A leucine on the exposed face of a helix sat at the heart of this site on a bacterial OmpA family protein. Beside it ran a β-strand with backbone groups open to hydrogen bonding, leading into a loop of aromatic and charged residues. The binder was a nanobody (VHH). Its structures and the effect of every swap on binding were computed, not measured.

Target sequence: MPTPNLTSETPESVTPAGPPPPARVEDTPVRESEVITEDGISTRDLEDLNRNSPLQPVFYGLDSSELDETGRAIVTSNAQVLKKYPGWAITVEGHCDERGTAEYNLALGELRAIAVKNYLVSLGIAPARILTVSYGKEFPFDSGHHDAAWAKNRRAHFVITSK

Starting nanobody: EVQLVESGGGVVQPGGSLRLSCAASGFTISEYSLYWYRQAAGIERELIASITPNGRTRYVDSVKGRFTISRDNSENTMYLQMNSLRAEDTGLYYCASPILTTIGGRLELVQYWGQGTLVTVSS

Computed backbone of the complex, before any changes:
């Protein structure tokens, strides 16, 4: 029957089909009211900061949400930046390549974001500073239909959401 | 138990408006990102809008400027305001949230979906 009408723990199993067009963090219109920081820092300052972010994305293998050695090194480096700027809060965006259903990739993207959050917390970053969101396959970084594009889309992306 | 229940669907003419609700129970939405998906007949379910706990929103291009996602944590409810509706907006609309929960002593990610509410835009 249609929707998951269940509180069951097992949503429909999904298989990636391929990434949607690239989604850049910057393709969202500038909205001074969309995310309001409590200290009054303008969204332009956050936009400029995120355009040349000191926080690097983490990449994943196909159907994987496990941080490999390279991914752990990147998260460790990002944790040092977050310790240098303790007022920053971030959102970790989970992304997938286009292969598989929307449902599968929503869950996979969330697992990717959570893996990063959990590792940051283990490195001493307060959980309250870290939000997660999954965009599944809906906002790709590269809209190509080939391995190189898909590899770019399998990522956890960091957005600084307040300073 | 966790539940998400959509409501507010119906039949509307092109150019009309509808407001969908997603009432959550069994958890508080304040800590979780929330999502609206839609599924037209014969088409894969697609994400149309998302909102983070701190209110950051994102929309697919086909609804940007026409749809507004919002949340009311005090009512434990998410909304989708749909304006300037078009025939291609016809479909089942689902709310969703992947939520970390404890199952058998282990922390598990469980993806919760509502049953869907039908929106029909008849031309």
């Amino acid at each position: 029957m249609p929707t998951p009408n269940l509180t069951s723990e097992t949503p429909e199993s999904v298989t990636p089909a391929g990434p949607p067009p690239p989604a850049r963090v910057e393709d969202t219109p500038v909205r001074e009211s969309e995310v309001i920081t409590e200290d009054g820092i303008s969204t332009r300052d956050l936009e400029d900061l995120n355009r040349n972010s000191p926080l690097q994305p983490v990449f994943y293998g196909l159907d994987s949400s496990e941080l490999d050695e390279t991914g752990r090194a990147i998260v460790t480096s990002n944790a040092q930046v977050l310790k240098k700027y303790p007022g920053w809060a971030i959102t970790v965006e989970g992304h997938c390549d286009e292969r598989g259903t929307a449902e599968y990739n929503l869950a996979l993207g969330e697992l990717r974001a959570i893996a990063v959050k959990n590792y940051l917390v283990s490195l001493g970053i307060a959980p309250a500073r870290i939000l997660t969101v999954s965009y599944g396959k809906e906002f790709p970084f590269d809209s190509g239909h080939h391995d190189a594009a898909w590899a770019k889309n399998r990522r956890a992306h960091f957005v600084i959401t307040s300073k | 138990e966790v539940q998400l229940v959509e409501s507010g669907g119906g039949v509307v003419q092109p150019g009309g408006s509808l407001r969908l609700s997603c009432a959550a129970s069994g958890f508080t939405i304040s800590e979780y990102s929330l999502y609206w998906y839609r599924q037209a007949a014969g088409i894969e379910r697609e994400l149309i809008a998302s909102i983070t706990p701190n209110g950051r929103t994102r929309y697919v291009d086909s609804v940007k400027g026409r749809f507004t996602i919002s949340r009311d944590n005090s009512e434990n409810t998410m909304y989708l305001q749909m304006n300037s509706l078009r025939a291609e907006d016809t479909g089942l609309y689902y709310c969703a949230s992947p939520i970390l929960t404890t199952i058998g002593g282990r922390l598990e990610l469980v993806q919760y979906w509502g049953q869907g509410t039908l929106v029909t835009v008849s031309s």

Numbering ran sequentially along each chain, with no antibody scheme. In the starting model that leucine, target L106, was surrounded by binder Y35, Y37, P98, Q111 and W113. CDR1 and CDR2 lay along target L131 to Y135, while CDR3 covered the helix out to target I114. Each candidate was built on and compared with the baseline, the best design up to that point.

S50K+R56S — predicted call: far worse. Both positions lay in CDR2. Binder S50 had only grazed target Y135, whereas R56 had formed a salt bridge with target E93 and a hydrogen bond to Y135. The candidate could not be placed reliably on the target. Serine probably lacked the reach for the arginine's contacts, and lysine may have been too long for its spot, but the two effects could not be separated. The starting design remained the baseline.

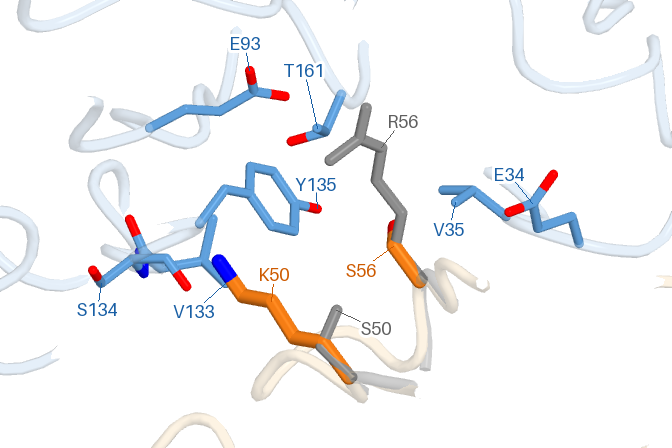
S50K+R56S laid onto the baseline pose near target E93, V133 and Y135, with old side chains in gray, new ones in orange and target residues in blue. Dashes in these pictures mark polar contacts in a single prediction; the text follows the consensus of the predictions, so the two can differ.

As a result of S33R+L109F, predicted affinity decreased sharply. S33 in CDR1 had hydrogen-bonded to the backbone of target T132 and rested against V133, and L109 in CDR3 had lain against target E110 and L111. No dependable pose emerged. Both swaps put a bulkier side chain where a smaller one already met the target, so crowding at either was plausible. Neither was kept.

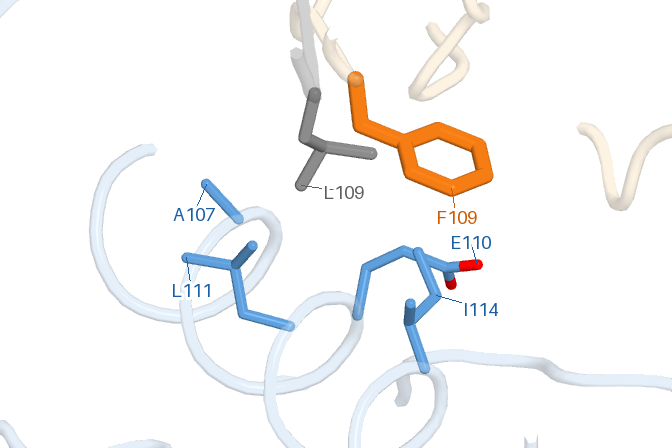
L109F laid onto the baseline pose beside target A107, E110, L111 and I114.

Carrying Y35L, the modeled complex appeared far less stable than the baseline. This CDR1 tyrosine had spanned helix and strand, touching target L106, V133 and S134 and hydrogen-bonding to the S134 backbone. With leucine there, the binder's placement was uncertain. Leucine is hydrophobic too, but it is shorter and has neither ring nor hydroxyl, so it probably could not bridge the two surfaces. Y35 stayed.

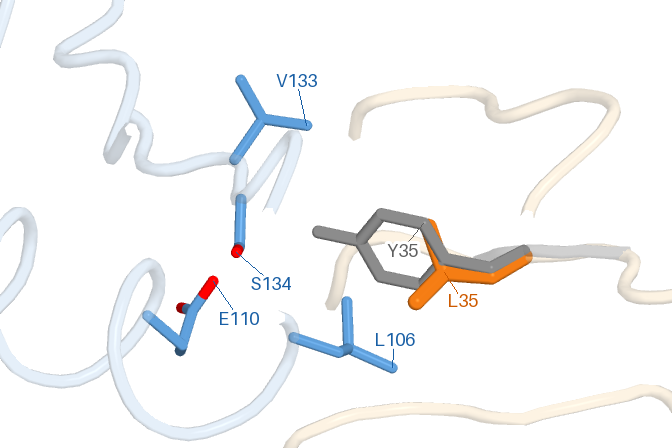
Y35L laid onto the baseline pose among target L106, E110, V133 and S134.

The next swap modeled was L107I, and it appeared to enhance binding. Neither leucine nor isoleucine at this CDR3 position kept a steady contact with the target, although the pose moved. A β-branched side chain restricts the backbone and may have altered how the loop sat, but the contacts did not explain the gain. L107I entered the baseline.

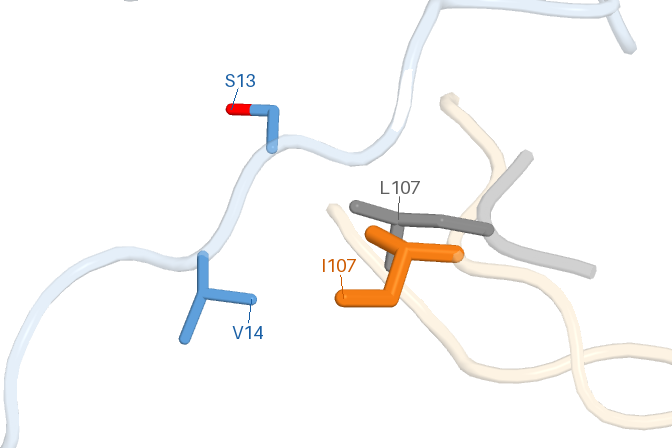
L107I near target S13 and V14, with the previous binder laid onto the new pose.

Applied to this baseline, I29F+T101V was predicted to benefit binding. Position 29 in CDR1 and position 101 in CDR3 had no lasting contact with the target before or after. The binder repositioned, losing a hydrogen bond from its Q111 to the backbone of target E103 and the contact of its W113 with target L106. Those losses offered no reason for an improvement. An indirect effect on loop shape was possible, though neither swap could be credited alone. Both were carried forward.

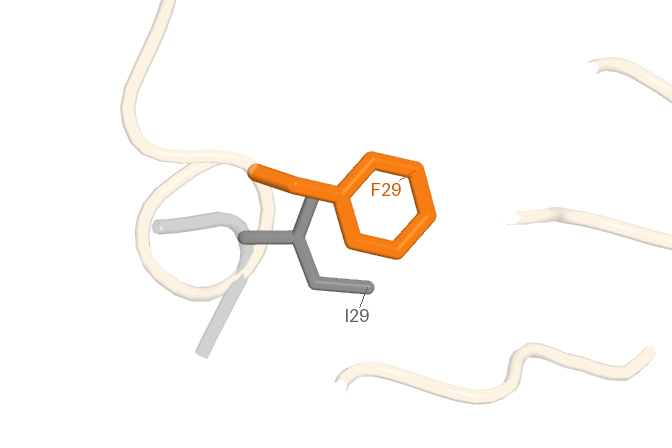
I29F in the binder, with no target residue close enough to be drawn.

The binder was then modified through L109S, and its predicted affinity fell. The leucine had covered target E110 and L111. Serine kept L111, gave up E110, and both touched target A107 and hydrogen-bonded to its backbone. In the shifted pose, binder R58 also regained a salt bridge with target E93 that had lapsed since the start. The new polar contacts apparently did not repay the loss of nonpolar surface against the helix, and L109 was retained.

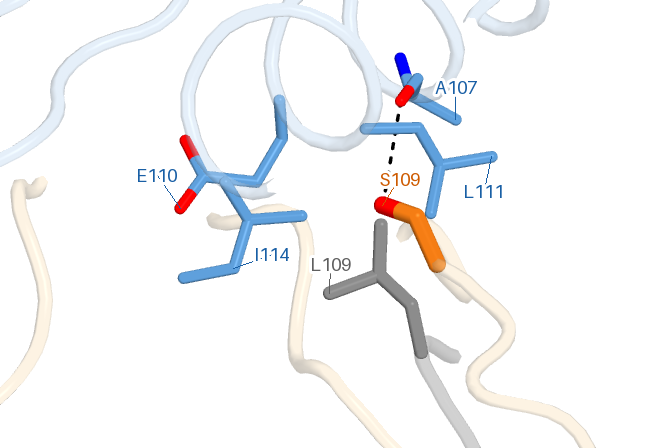
L109S beside target A107, E110, L111 and I114.

R58F — predicted call: far worse. In the baseline, this CDR2 arginine lay against the rings of target Y135 and F139. The candidate yielded no trustworthy pose. Arginine combines a flexible chain with a flat, charged tip that pairs well with aromatic rings, and a rigid phenyl group close to the backbone may have been unable to take the same position. The swap was dropped.

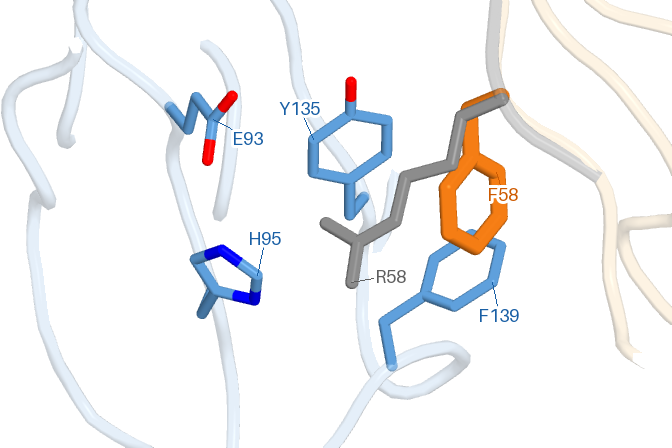
R58F laid onto the baseline pose near target E93, H95, Y135 and F139.

As a result of Q111A, computed affinity increased. The glutamine, late in CDR3, had leaned on target L106, while alanine only brushed target A107. The pose adjusted, and framework W113 of the binder recovered its contact with L106. Removing a long polar side chain may have let the tryptophan, a better partner for leucine, settle against the helix. Q111A joined L107I, I29F and T101V in the baseline.

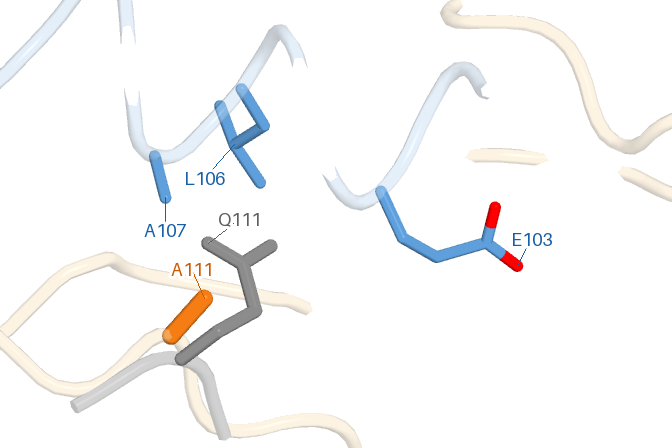
Q111A beside target E103, L106 and A107.

Carrying P53W, the modeled complex appeared much less stable than the baseline. Tryptophan touched target L131, just as the CDR2 proline had, but the binder moved. Its Y37 picked up target A102 and its T52 picked up L131, while S33 lost both its hydrogen bond to the target T132 backbone and its contact with V133. The large ring seemed to have levered CDR1 off the strand, at a cost the added contacts did not cover. P53 stayed.

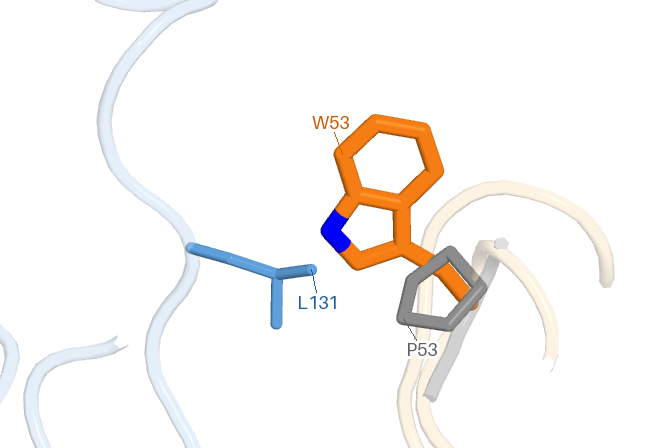
P53W next to target L131, with the previous binder laid onto the new pose.

What was modeled next was R58E, and it appeared to impair binding. Glutamate still met target Y135 in a shifted pose but no longer reached F139. It is shorter than arginine and brought a negative charge toward a region holding target E93 and E138, and either feature could have hurt. The penalty was milder than with phenylalanine, which suggested that shape and flexibility mattered here as well as charge. The baseline was unchanged.

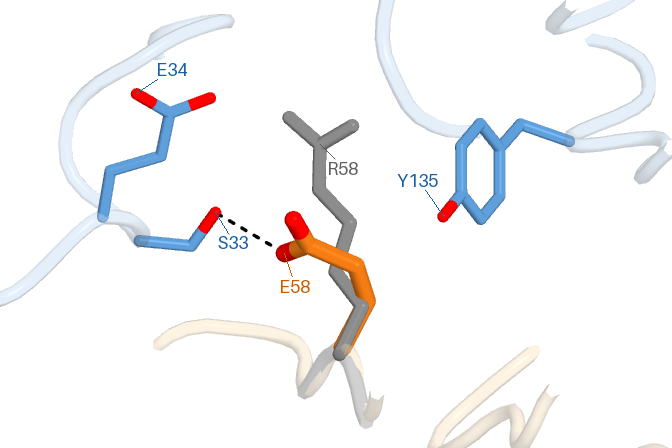
R58E near target S33, E34 and Y135, with the previous binder laid onto the new pose.

Applied to the same baseline, R56F+L109V was predicted to be roughly neutral for binding. By now binder R56 had lost its starting salt bridge and merely skimmed target V159 and T161; phenylalanine touched target T3 and Y135 just as lightly. Although the pose moved, valine at 109 met target A107, E110 and L111, as leucine did in this baseline. Position 56 had probably become peripheral and valine probably sufficed at 109, though opposing effects could have canceled. The pair was not adopted.

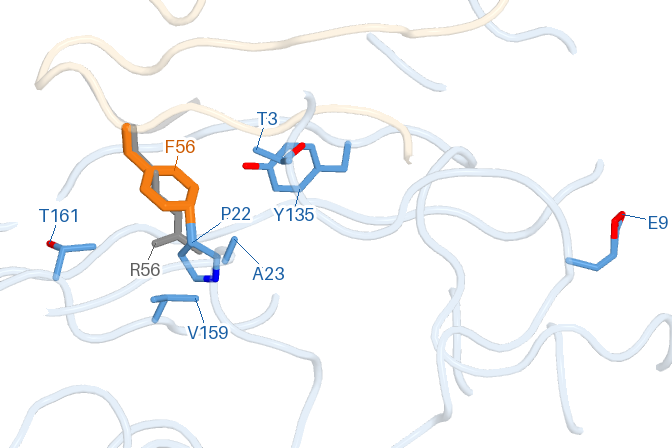
R56F with nearby target residues including T3, Y135, V159 and T161.

The binder was next modified through R56D+R58W, and its predicted affinity fell steeply. R56 had been making only glancing contacts, whereas R58 had rested on target Y135 and F139. No reliable complex was obtained. A poor fit for tryptophan would have agreed with the R58F result, but the added acid at 56 could also have contributed. Both arginines stayed.

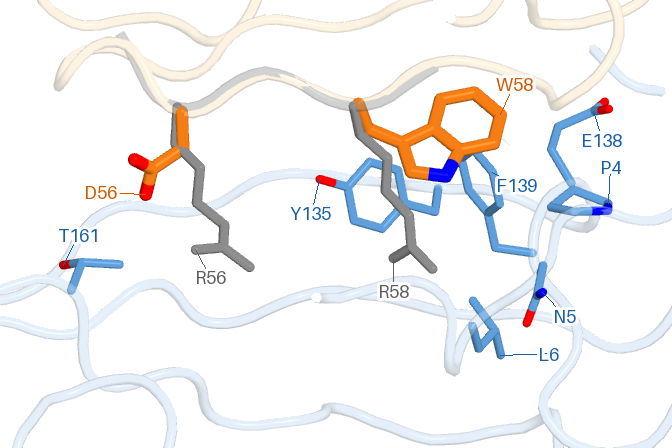
R56D+R58W laid onto the baseline pose near target Y135, E138, F139 and T161.

Y35I+L109F — predicted call: far worse. Binder Y35 had linked target L106 with V133 and S134, and binder L109 had fitted against target A107, E110 and L111. The pose was too uncertain for new contacts to be read. Isoleucine, like leucine, lacks the tyrosine's reach and hydroxyl, which may have been enough to explain the drop. L109F again came paired with another swap, so its own effect remained unknown. The candidate was set aside.

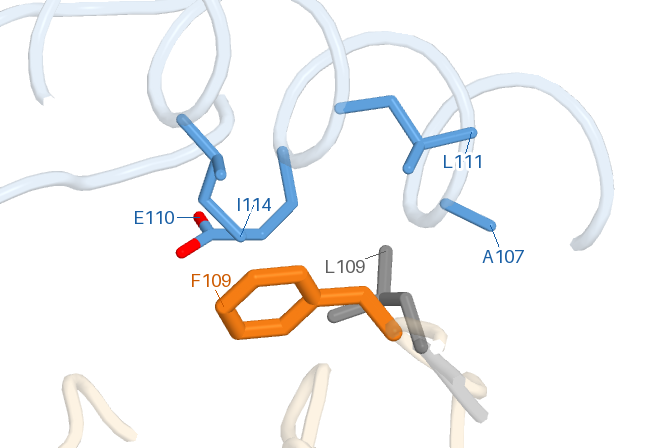
L109F, from Y35I+L109F, laid onto the baseline pose beside target A107, E110, L111 and I114.

As a result of S33R+P53L, expected affinity decreased greatly. Binder S33 had engaged target T132 and V133, and P53 had sat on target L131. The candidate found no convincing placement. Both swaps enlarged compact residues facing the strand, so crowding of the kind suspected for P53W was plausible, though it could not be assigned to either one. The baseline stood.

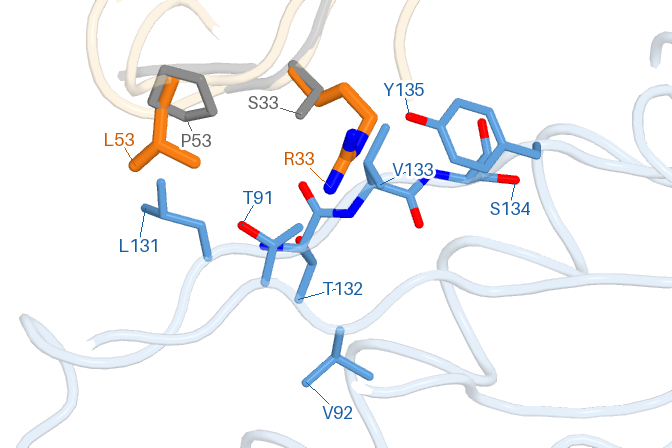
S33R+P53L laid onto the baseline pose along target L131, T132, V133 and S134.

Carrying Y35N, the modeled complex appeared less stable than the baseline. Asparagine scarcely reached target L106 and S134, and both the V133 contact and the hydrogen bond to the S134 backbone were gone. The binder shifted, bringing its S50 against target Y135. As with leucine and isoleucine, a shorter side chain apparently could not replace the tyrosine. The loss was milder this time, perhaps because a polar amide was better tolerated beside the strand's backbone. The swap was not kept.

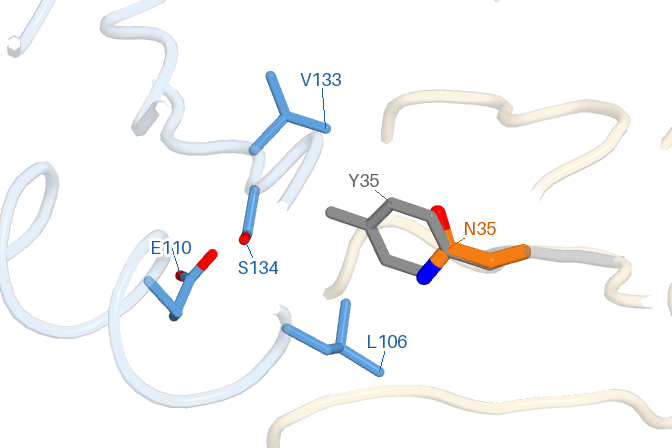
Y35N among target L106, E110, V133 and S134.

The best design overall was the start plus I29F+T101V+L107I+Q111A. It was predicted to bind far better than the starting nanobody, and its interface was modeled with confidence.

Final nanobody: EVQLVESGGGVVQPGGSLRLSCAASGFTFSEYSLYWYRQAAGIERELIASITPNGRTRYVDSVKGRFTISRDNSENTMYLQMNSLRAEDTGLYYCASPILVTIGGRIELVAYWGQGTLVTVSS

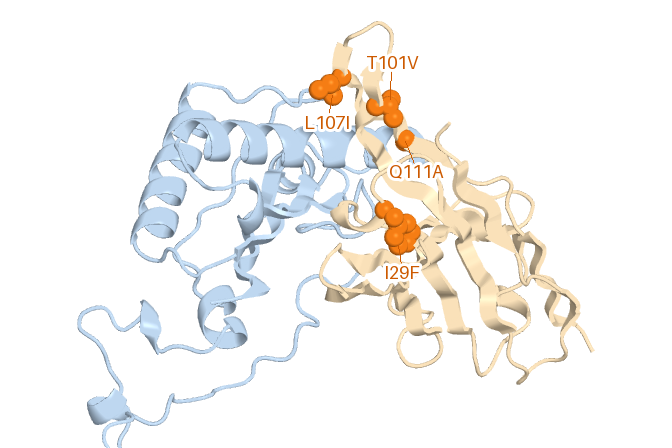
The final complex, with the target in pale blue, the binder in pale orange and the side chains of I29F+T101V+L107I+Q111A as orange spheres.

The predictions favored a binder that held helix and strand together. Binder Y35, Y37, P98 and W113 enclosed target L106, with the tyrosine at 35 also hydrogen-bonding to the strand. Compact S33 and P53, alongside T52 and N54, followed target L131 to V133. Aliphatic L100 and L109 covered the helix farther along, and valine appeared acceptable at 109. Arginine was preferred at 58, against target Y135 and F139, with framework L47 and V60 also meeting that loop. Binder E44 and R45 formed salt bridges with target K137 and E103, respectively, although neither was varied.

The predicted gains came from positions with little or no final contact: alanine at 111, isoleucine at 107, and the pair F29 and V101. The models disfavored replacing Y35, adding bulk against the strand, putting an aromatic or acidic residue at 58, and trading the aliphatic side chain at 109 for serine.